# Side-chain replacements in a minibinder against a MarR family regulator

The target was a bacterial MarR family EPS-associated transcriptional regulator.

Target sequence: MLFDDGLQCGLFRLLQSDPMVSQRDLAKALGISLGKVNYCLKAFVDRGWVRPMQNNGTRRGYAYTITPDGMEAKERVSIRFLQRRVRQYQALQKEIEALRQETQERPLRIE

Starting binder sequence: EEEEEEEEDNLSLSEMKDILIDFRETLIEIAKKVEDEEDREFIEELLKDFEELIELAEEIEEEEEE

Predicted complex (target, then binder):
Amino acid sequence: MLFDDGLQCGLFRLLQSDPMVSQRDLAKALGISLGKVNYCLKAFVDRGWVRPMQNNGTRRGYAYTITPDGMEAKERVSIRFLQRRVRQYQALQKEIEALRQETQERPLRIE
Amino acid sequence: EEEEEEEEDNLSLSEMKDILIDFRETLIEIAKKVEDEEDREFIEELLKDFEELIELAEEIEEEEEE
């Protein structure tokens, strides 16, 4: 099951920012269901990108540590997501520019 | 009559950040002209997305420091 690279990037950033974050808080921050968060975390663990740590301070949640492989994956996913978003916005920018030129060249003319 | 495009290389982090900043400034200008509340909200969501993307690019650059 393929995850959206934006979702993967967001999950990495949240776990790096607060390793003690609960799955419920992740769901709120990412705007997805709790079940999808659980699935994504299991996939990250299965891929060796993160691992849960024992946490005697609170029984509710696990601390998740990003592994060295996870840091490499985080960088790849982040760059891929950024490149995809930038290309999407470049295409939008071209569409806006074309519309601006059309409007300026023919304020009262039909195409 | 002419032009051929050959942009197959991935953009560098610096190039991506410059593009995002430039377009963010363009969106800010557009937001000043938009009267429809729904369109303004959409543009403000885009601006928030650009802020996050710029922050991400800066974060990656910091992790690559020498």

Every structure and outcome described here was predicted by computation, and none was checked in an experiment.

(1) The first candidate combined D9E with D49M and scored far below the starting design, which remained the incumbent. Binder Asp9 had no stable partner, but Asp49, on helix 3, had formed a salt bridge with target Arg85 and a hydrogen bond with target Tyr89. Methionine cannot replace that charged interaction, which makes D49M the likelier cause, although the candidate could not be placed reliably on the target.

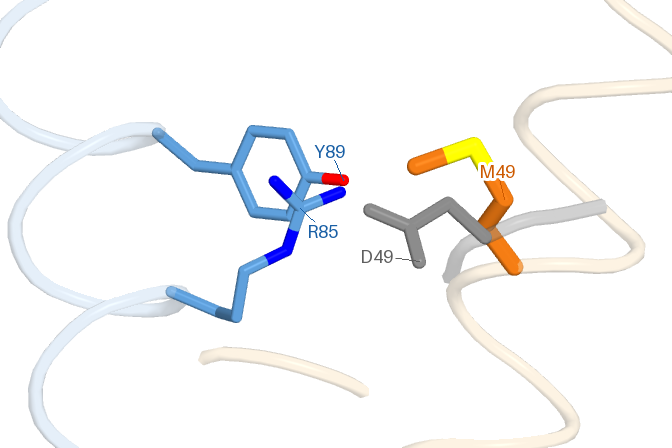
D49M beside target Arg85 and Tyr89, with the old side chain in gray, the new one in orange and target residues in blue. Only one of the repeated predictions is pictured each time, with dashes for its possible hydrogen bonds; only those that persist from model to model count as bonds in the text.

(2) F23V with L46V was predicted to destabilize the complex. Binder Phe23, on helix 2, had rested against target Tyr89, Leu92 and Gln93, while binder Leu46 met the same tyrosine. The new binding geometry was uncertain, but two short valines would probably leave this patch poorly covered.

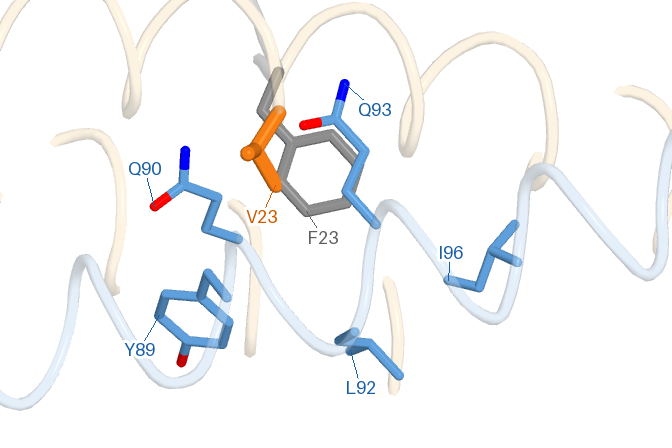
F23V among target Tyr89, Gln90, Leu92, Gln93 and Ile96.

(3) Pairing D9E with D22S left predicted affinity essentially unchanged, so neither was kept. Binder Glu9 gained a salt bridge to target Arg87, Ser22 gave up a marginal contact with target Gln93, and binder Leu56 picked up target Phe81. An added salt bridge need not pay off, perhaps because charged groups surrender favorable interactions with water to form it.

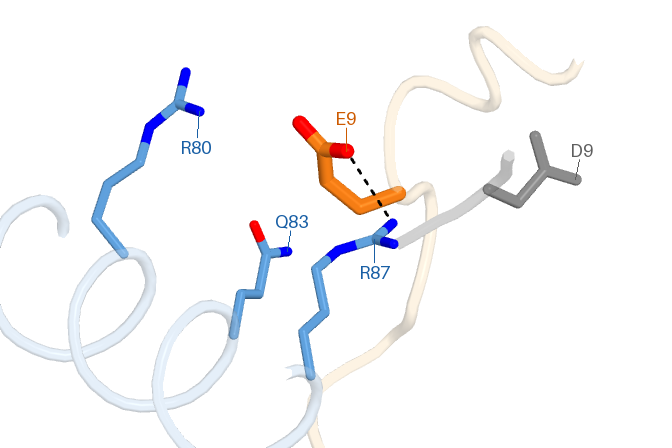
D9E near target Arg80, Gln83 and Arg87.

(4) The calculation strongly disfavored F23Y with I60K and yielded no trustworthy arrangement of the two proteins. Tyrosine added a hydroxyl to the binder ring that had lain against target Tyr89, Leu92 and Gln93. Lysine put a charge where binder Ile60 had covered target Ser78 and Ile79. Either polar group might have been costly to bury.

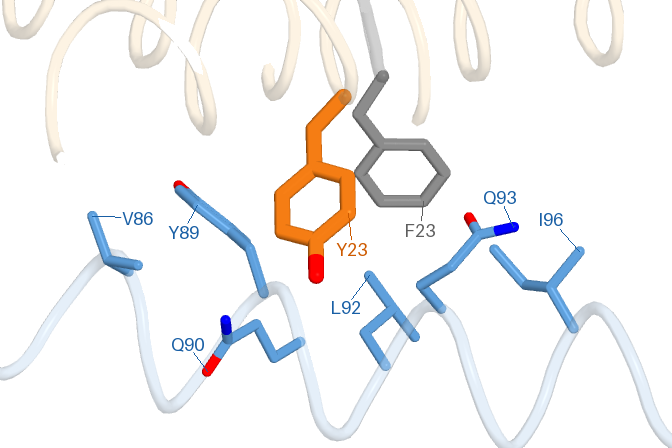
F23Y among target Val86, Tyr89, Gln90, Leu92, Gln93 and Ile96.

(5) F42G with E52D scored above the incumbent, and both replacements were carried forward. Binder position 42 had no lasting contact with the target before or after, and Asp52 only grazed target Arg13, as Glu52 had. Elsewhere, binder Leu56 gained contact with target Phe81, but that had also happened in candidate 3 without benefit. The contacts did not explain this improvement.

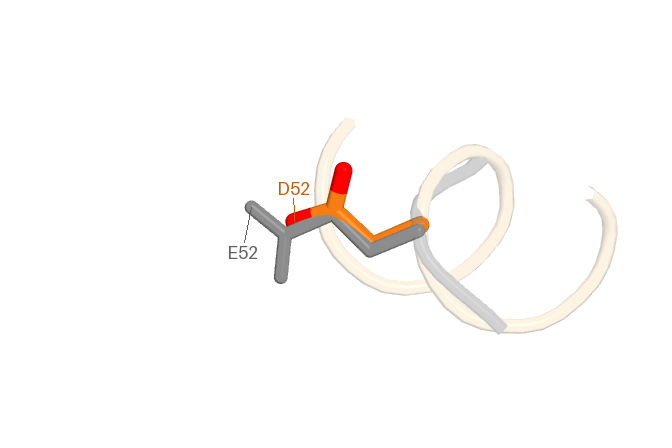
E52D on the binder, with no target residue near enough to be drawn.

(6) With D22E and L53K, predicted affinity decreased sharply. Binder Leu53 had nestled among target Phe81, Leu82, Arg85 and Tyr89, and in the incumbent Asp22 hydrogen-bonded to target Gln93. No dependable model of the new complex emerged. Lysine was the stronger suspect, since it brought a positive charge into a largely nonpolar site bordered by an arginine.

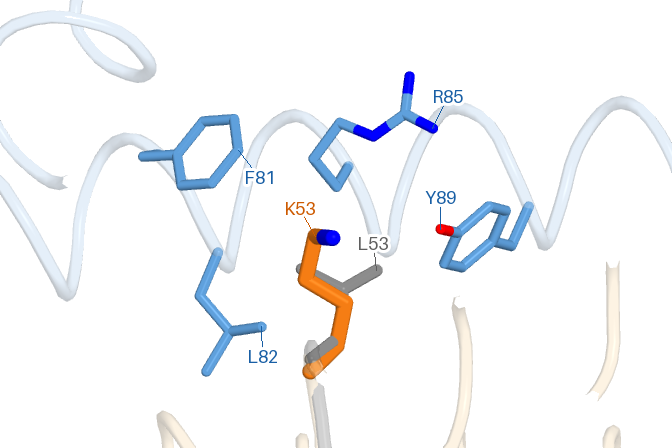
L53K among target Phe81, Leu82, Arg85 and Tyr89.

(7) D9E with D49Q was disfavored by the calculation. Binder Gln49 hydrogen-bonded to both target Arg85 and Tyr89, but its neutral amide could not preserve aspartate's salt bridge. Binder Glu9 also lacked the contact that Asp9 made with target Arg87 in the incumbent. Together with candidate 1, this suggested that the charge at position 49 mattered, though both candidates also carried D9E.

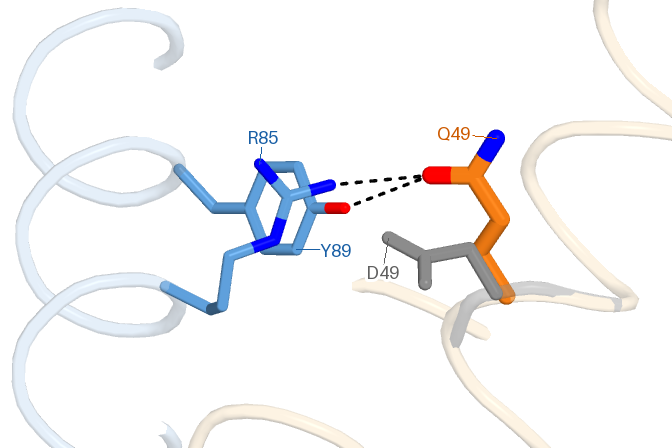
D49Q beside target Arg85 and Tyr89.

(8) The neighboring replacements E55F and L56F were predicted to destabilize the complex severely. Binder Glu55 had only brushed target Arg13, whereas Leu56 had fitted among target Cys9, Arg13, Ser78, Phe81 and Leu82. A rigid aromatic ring may have been too bulky for that space, but the candidate's placement was too uncertain to show it.

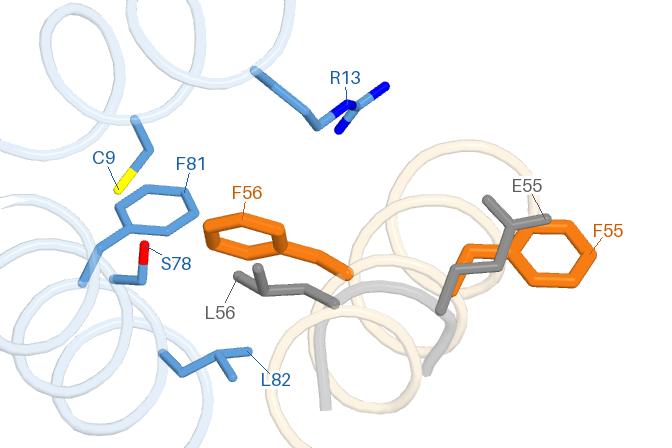
L56F and E55F with target Cys9, Arg13, Ser78, Phe81 and Leu82.

(9) A candidate carrying L20I and E59M scored below the incumbent. Binder Ile20 touched target Val86 just as leucine had. Binder Met59 still lay against target Arg13 but lacked glutamate's salt bridge, and binder Ile60 lost contact with target Ile79. Nonpolar contact with the arginine appeared to be a poor substitute for pairing with its charge.

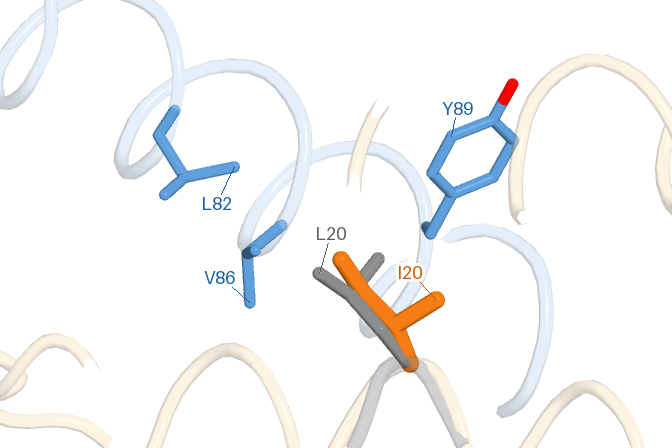
L20I near target Leu82, Val86 and Tyr89.

(10) Predicted affinity decreased when D9E was combined with E59K. Binder position 9 traded its contact with target Arg87 for a backbone hydrogen bond with target Gln83. Binder Lys59 found no stable partner in place of the salt bridge to target Arg13, and binder Leu56 lost that arginine too. Reversing the charge at position 59 plausibly turned an attraction into a repulsion.

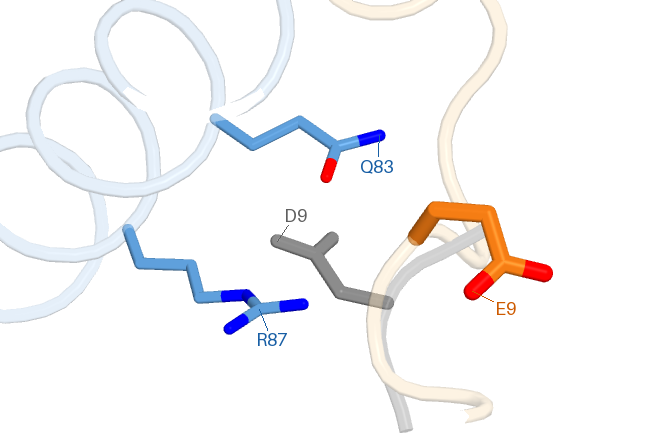
D9E near target Gln83 and Arg87, with the old binder superimposed on the new pose.

(11) D9S with F50V was predicted to stabilize the complex, and this candidate became the incumbent. Binder Ser9 let go of target Arg87, while Val50 kept the contact that phenylalanine had made with target Tyr89. Binder Thr26 gained a hydrogen bond to target Gln93. The smaller residue at position 50 may have let the helices settle more comfortably around the tyrosine, but neither replacement was tested alone.

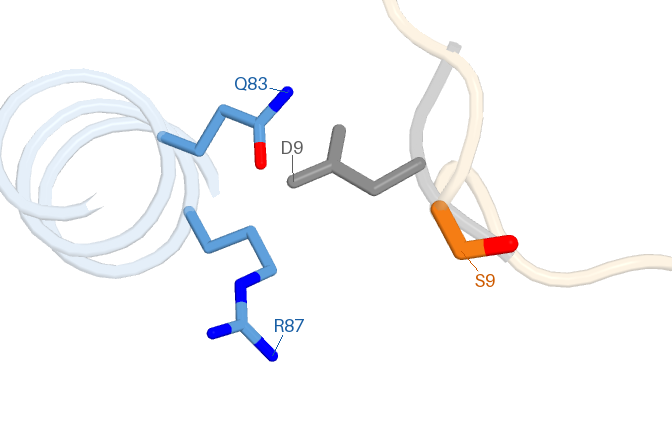
D9S near target Gln83 and Arg87.

(12) I30L with A57R scored far below the incumbent. Binder Ile30 had leaned on target Ile96, and Ala57 had just reached target Leu82. The calculation could not settle on how the candidate bound. A long, charged arginine might have crowded the nonpolar surface by that leucine, although the altered branching at position 30 could also have contributed.

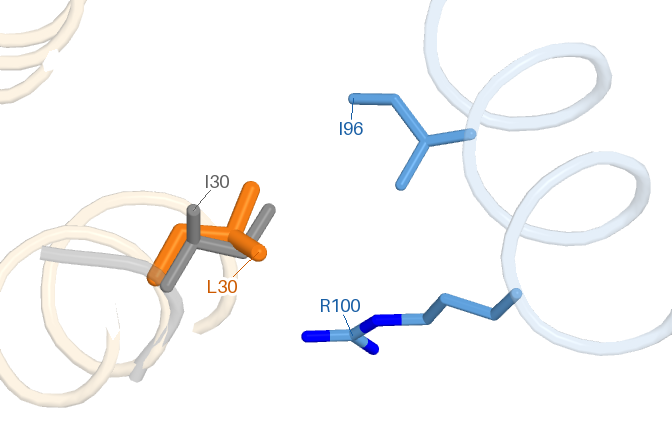
I30L near target Ile96 and Arg100, with the candidate superimposed on the earlier design's pose.

(13) E55D and L56E together were strongly disfavored. Binder Leu56 had contacted target Cys9, Arg13, Ser78 and Phe81, but Glu56 met only target Leu82. Binder Asp55 lost a faint contact with target Arg13, and the salt bridge that binder Asp52 had by now formed with that arginine also disappeared. Despite the positive charge nearby, position 56 seemed to need a hydrophobic side chain.

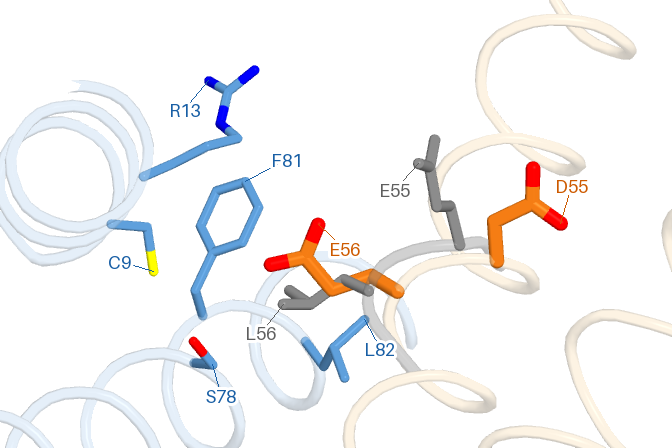
L56E and E55D with target Cys9, Arg13, Ser78, Phe81 and Leu82.

(14) With E4W and E64Q, predicted affinity increased, and both entered the incumbent. Binder position 4, in a loop, made no persistent target contact as either residue. Binder Glu64 had sat against the likewise negative target Glu75, whereas Gln64 hydrogen-bonded to it. Exchanging a repulsion for a hydrogen bond at almost the same side-chain size was a plausible explanation, though a contribution from tryptophan could not be excluded.

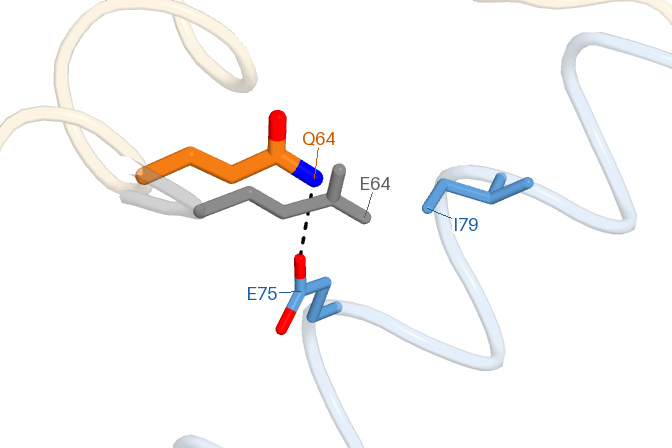
E64Q beside target Glu75 and Ile79.

(15) M16L with E65A scored about level with the incumbent and was not adopted. Binder Leu16 covered the same target residues as methionine had, namely Leu82, Gln83 and Val86, and binder position 65 had no steady partner in either form. This patch apparently accepted either of two similarly sized hydrophobic side chains.

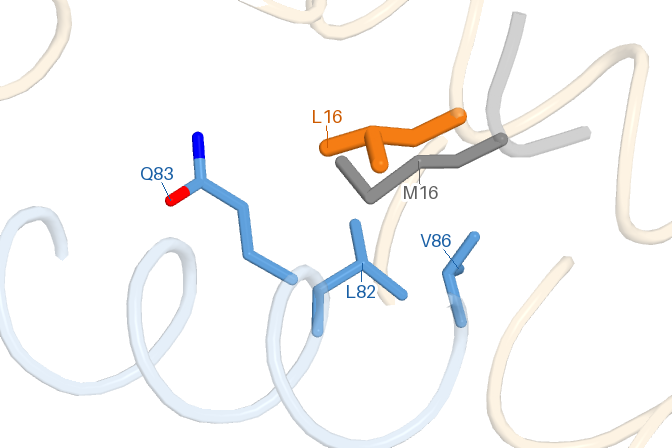
M16L beside target Leu82, Gln83 and Val86.

(16) Introducing D49Y and L56Y was predicted to destabilize the complex greatly. Binder Tyr49 lost aspartate's interactions with target Arg85 and Tyr89. Binder Tyr56 kept target Cys9, Arg13 and Leu82 and added a hydrogen bond to Ser78, but lost Phe81. Binder Asp52 and Ile60 also parted from target Arg13 and Ile79, respectively. The two large rings probably disturbed the fit of helix 3 by more than a hydrogen bond could repay.

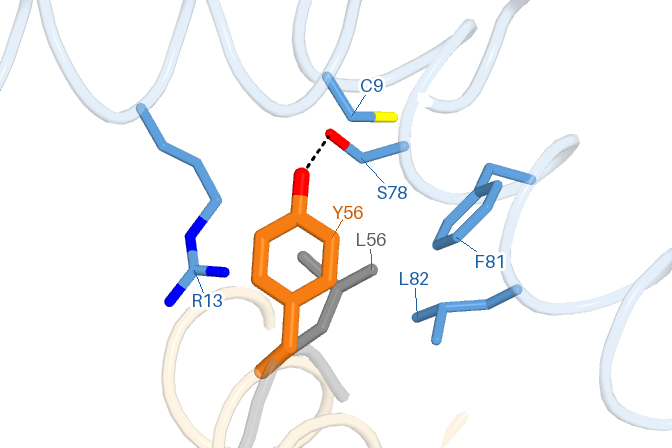
L56Y among target Cys9, Arg13, Ser78, Phe81 and Leu82.

(17) The calculation disfavored I19T with E59G. Binder Thr19 retained isoleucine's contacts with target Val86 and Gln90, albeit with a more polar side chain. Glycine removed the salt bridge from binder position 59 to target Arg13, and the one from binder Asp52 went as well. Like candidates 9 and 10, this pointed to a need for Glu59, though glycine may also have loosened the helix.

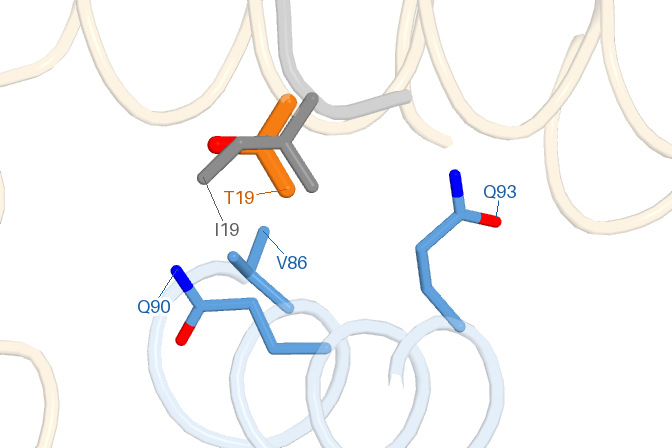
I19T near target Val86, Gln90 and Gln93.

(18) E8D with E63D made no appreciable difference to predicted affinity, and the incumbent stayed. Binder Asp8 lost a glancing contact with target Arg87. Binder Asp63 dropped glutamate's hydrogen bond to target Gln16 but kept the salt bridge to target Lys74, suggesting that the hydrogen bond contributed little.

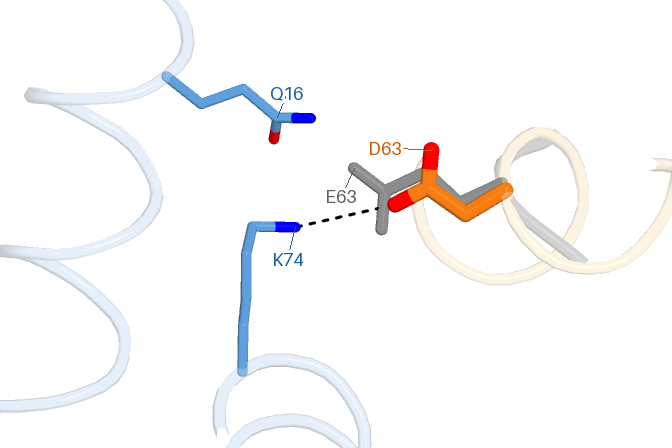
E63D beside target Gln16 and Lys74.

(19) E29K with E63Q was neither favored nor disfavored, and was not kept. Binder Lys29 lost glutamate's slight contact with target Arg100. Binder Gln63 gave up both target Gln16 and Lys74 and instead hydrogen-bonded to the backbone of target Met71. Even the salt bridge at position 63 thus seemed dispensable, perhaps because another polar partner was within reach.

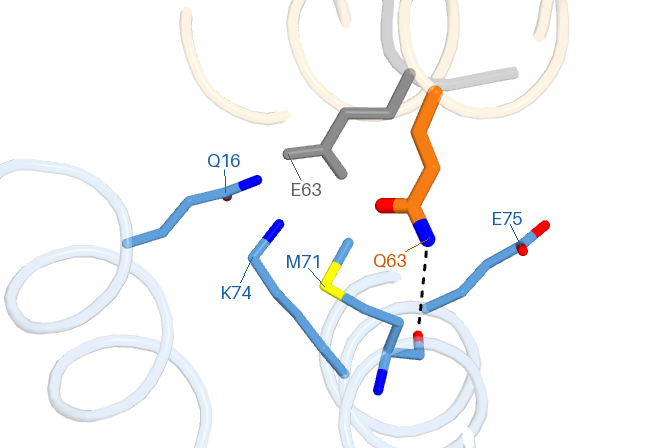
E63Q among target Gln16, Met71, Lys74 and Glu75.

The best design overall was candidate 14, which carried E4W, D9S, F42G, F50V, E52D and E64Q. It scored far above the starting design, and its interface was predicted with confidence.

Final binder sequence: EEEWEEEESNLSLSEMKDILIDFRETLIEIAKKVEDEEDREGIEELLKDVEDLIELAEEIEEEQEE

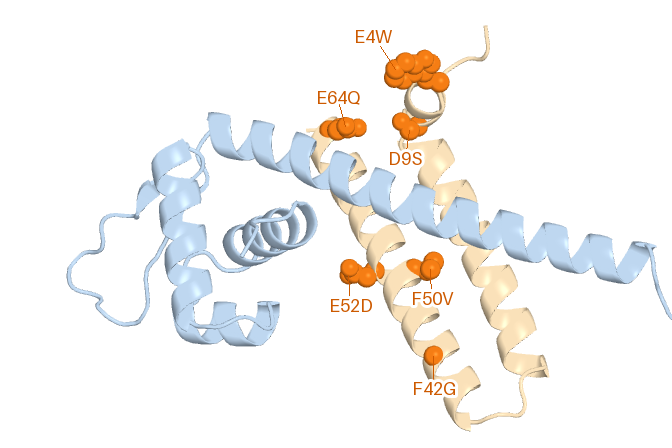
The whole final complex, with the target in pale blue, the binder in pale orange and side chains that differ from the start as orange spheres.

Against this target, the predictions favored a hydrophobic face built from two binder helices. On helix 2, Met16, Ile19 and Leu20 gathered around target Val86, with leucine serving equally well at position 16. Binder Phe23 joined Leu46 and Val50 of helix 3 around target Tyr89. Binder Leu53 and Leu56 covered target Phe81 and Leu82, and binder Ile60 covered target Ser78 and Ile79.

Around that face, the predictions favored complementary polar groups on the binder: aspartate at 49 for target Arg85 and Tyr89, acidic residues at 52 and 59 for target Arg13, and a neutral amide at 64 beside target Glu75. Binder position 63 tolerated either an acid or an amide.

Because replacements came in pairs, the lessons for single positions remained inferences. With that caution, the predictions argued against placing charges at binder positions 53, 56, 57 or 60, putting aromatic rings at 56, shrinking 23 and 46 together, adding a hydroxyl to Phe23, or removing the negative charge at 49 or 59.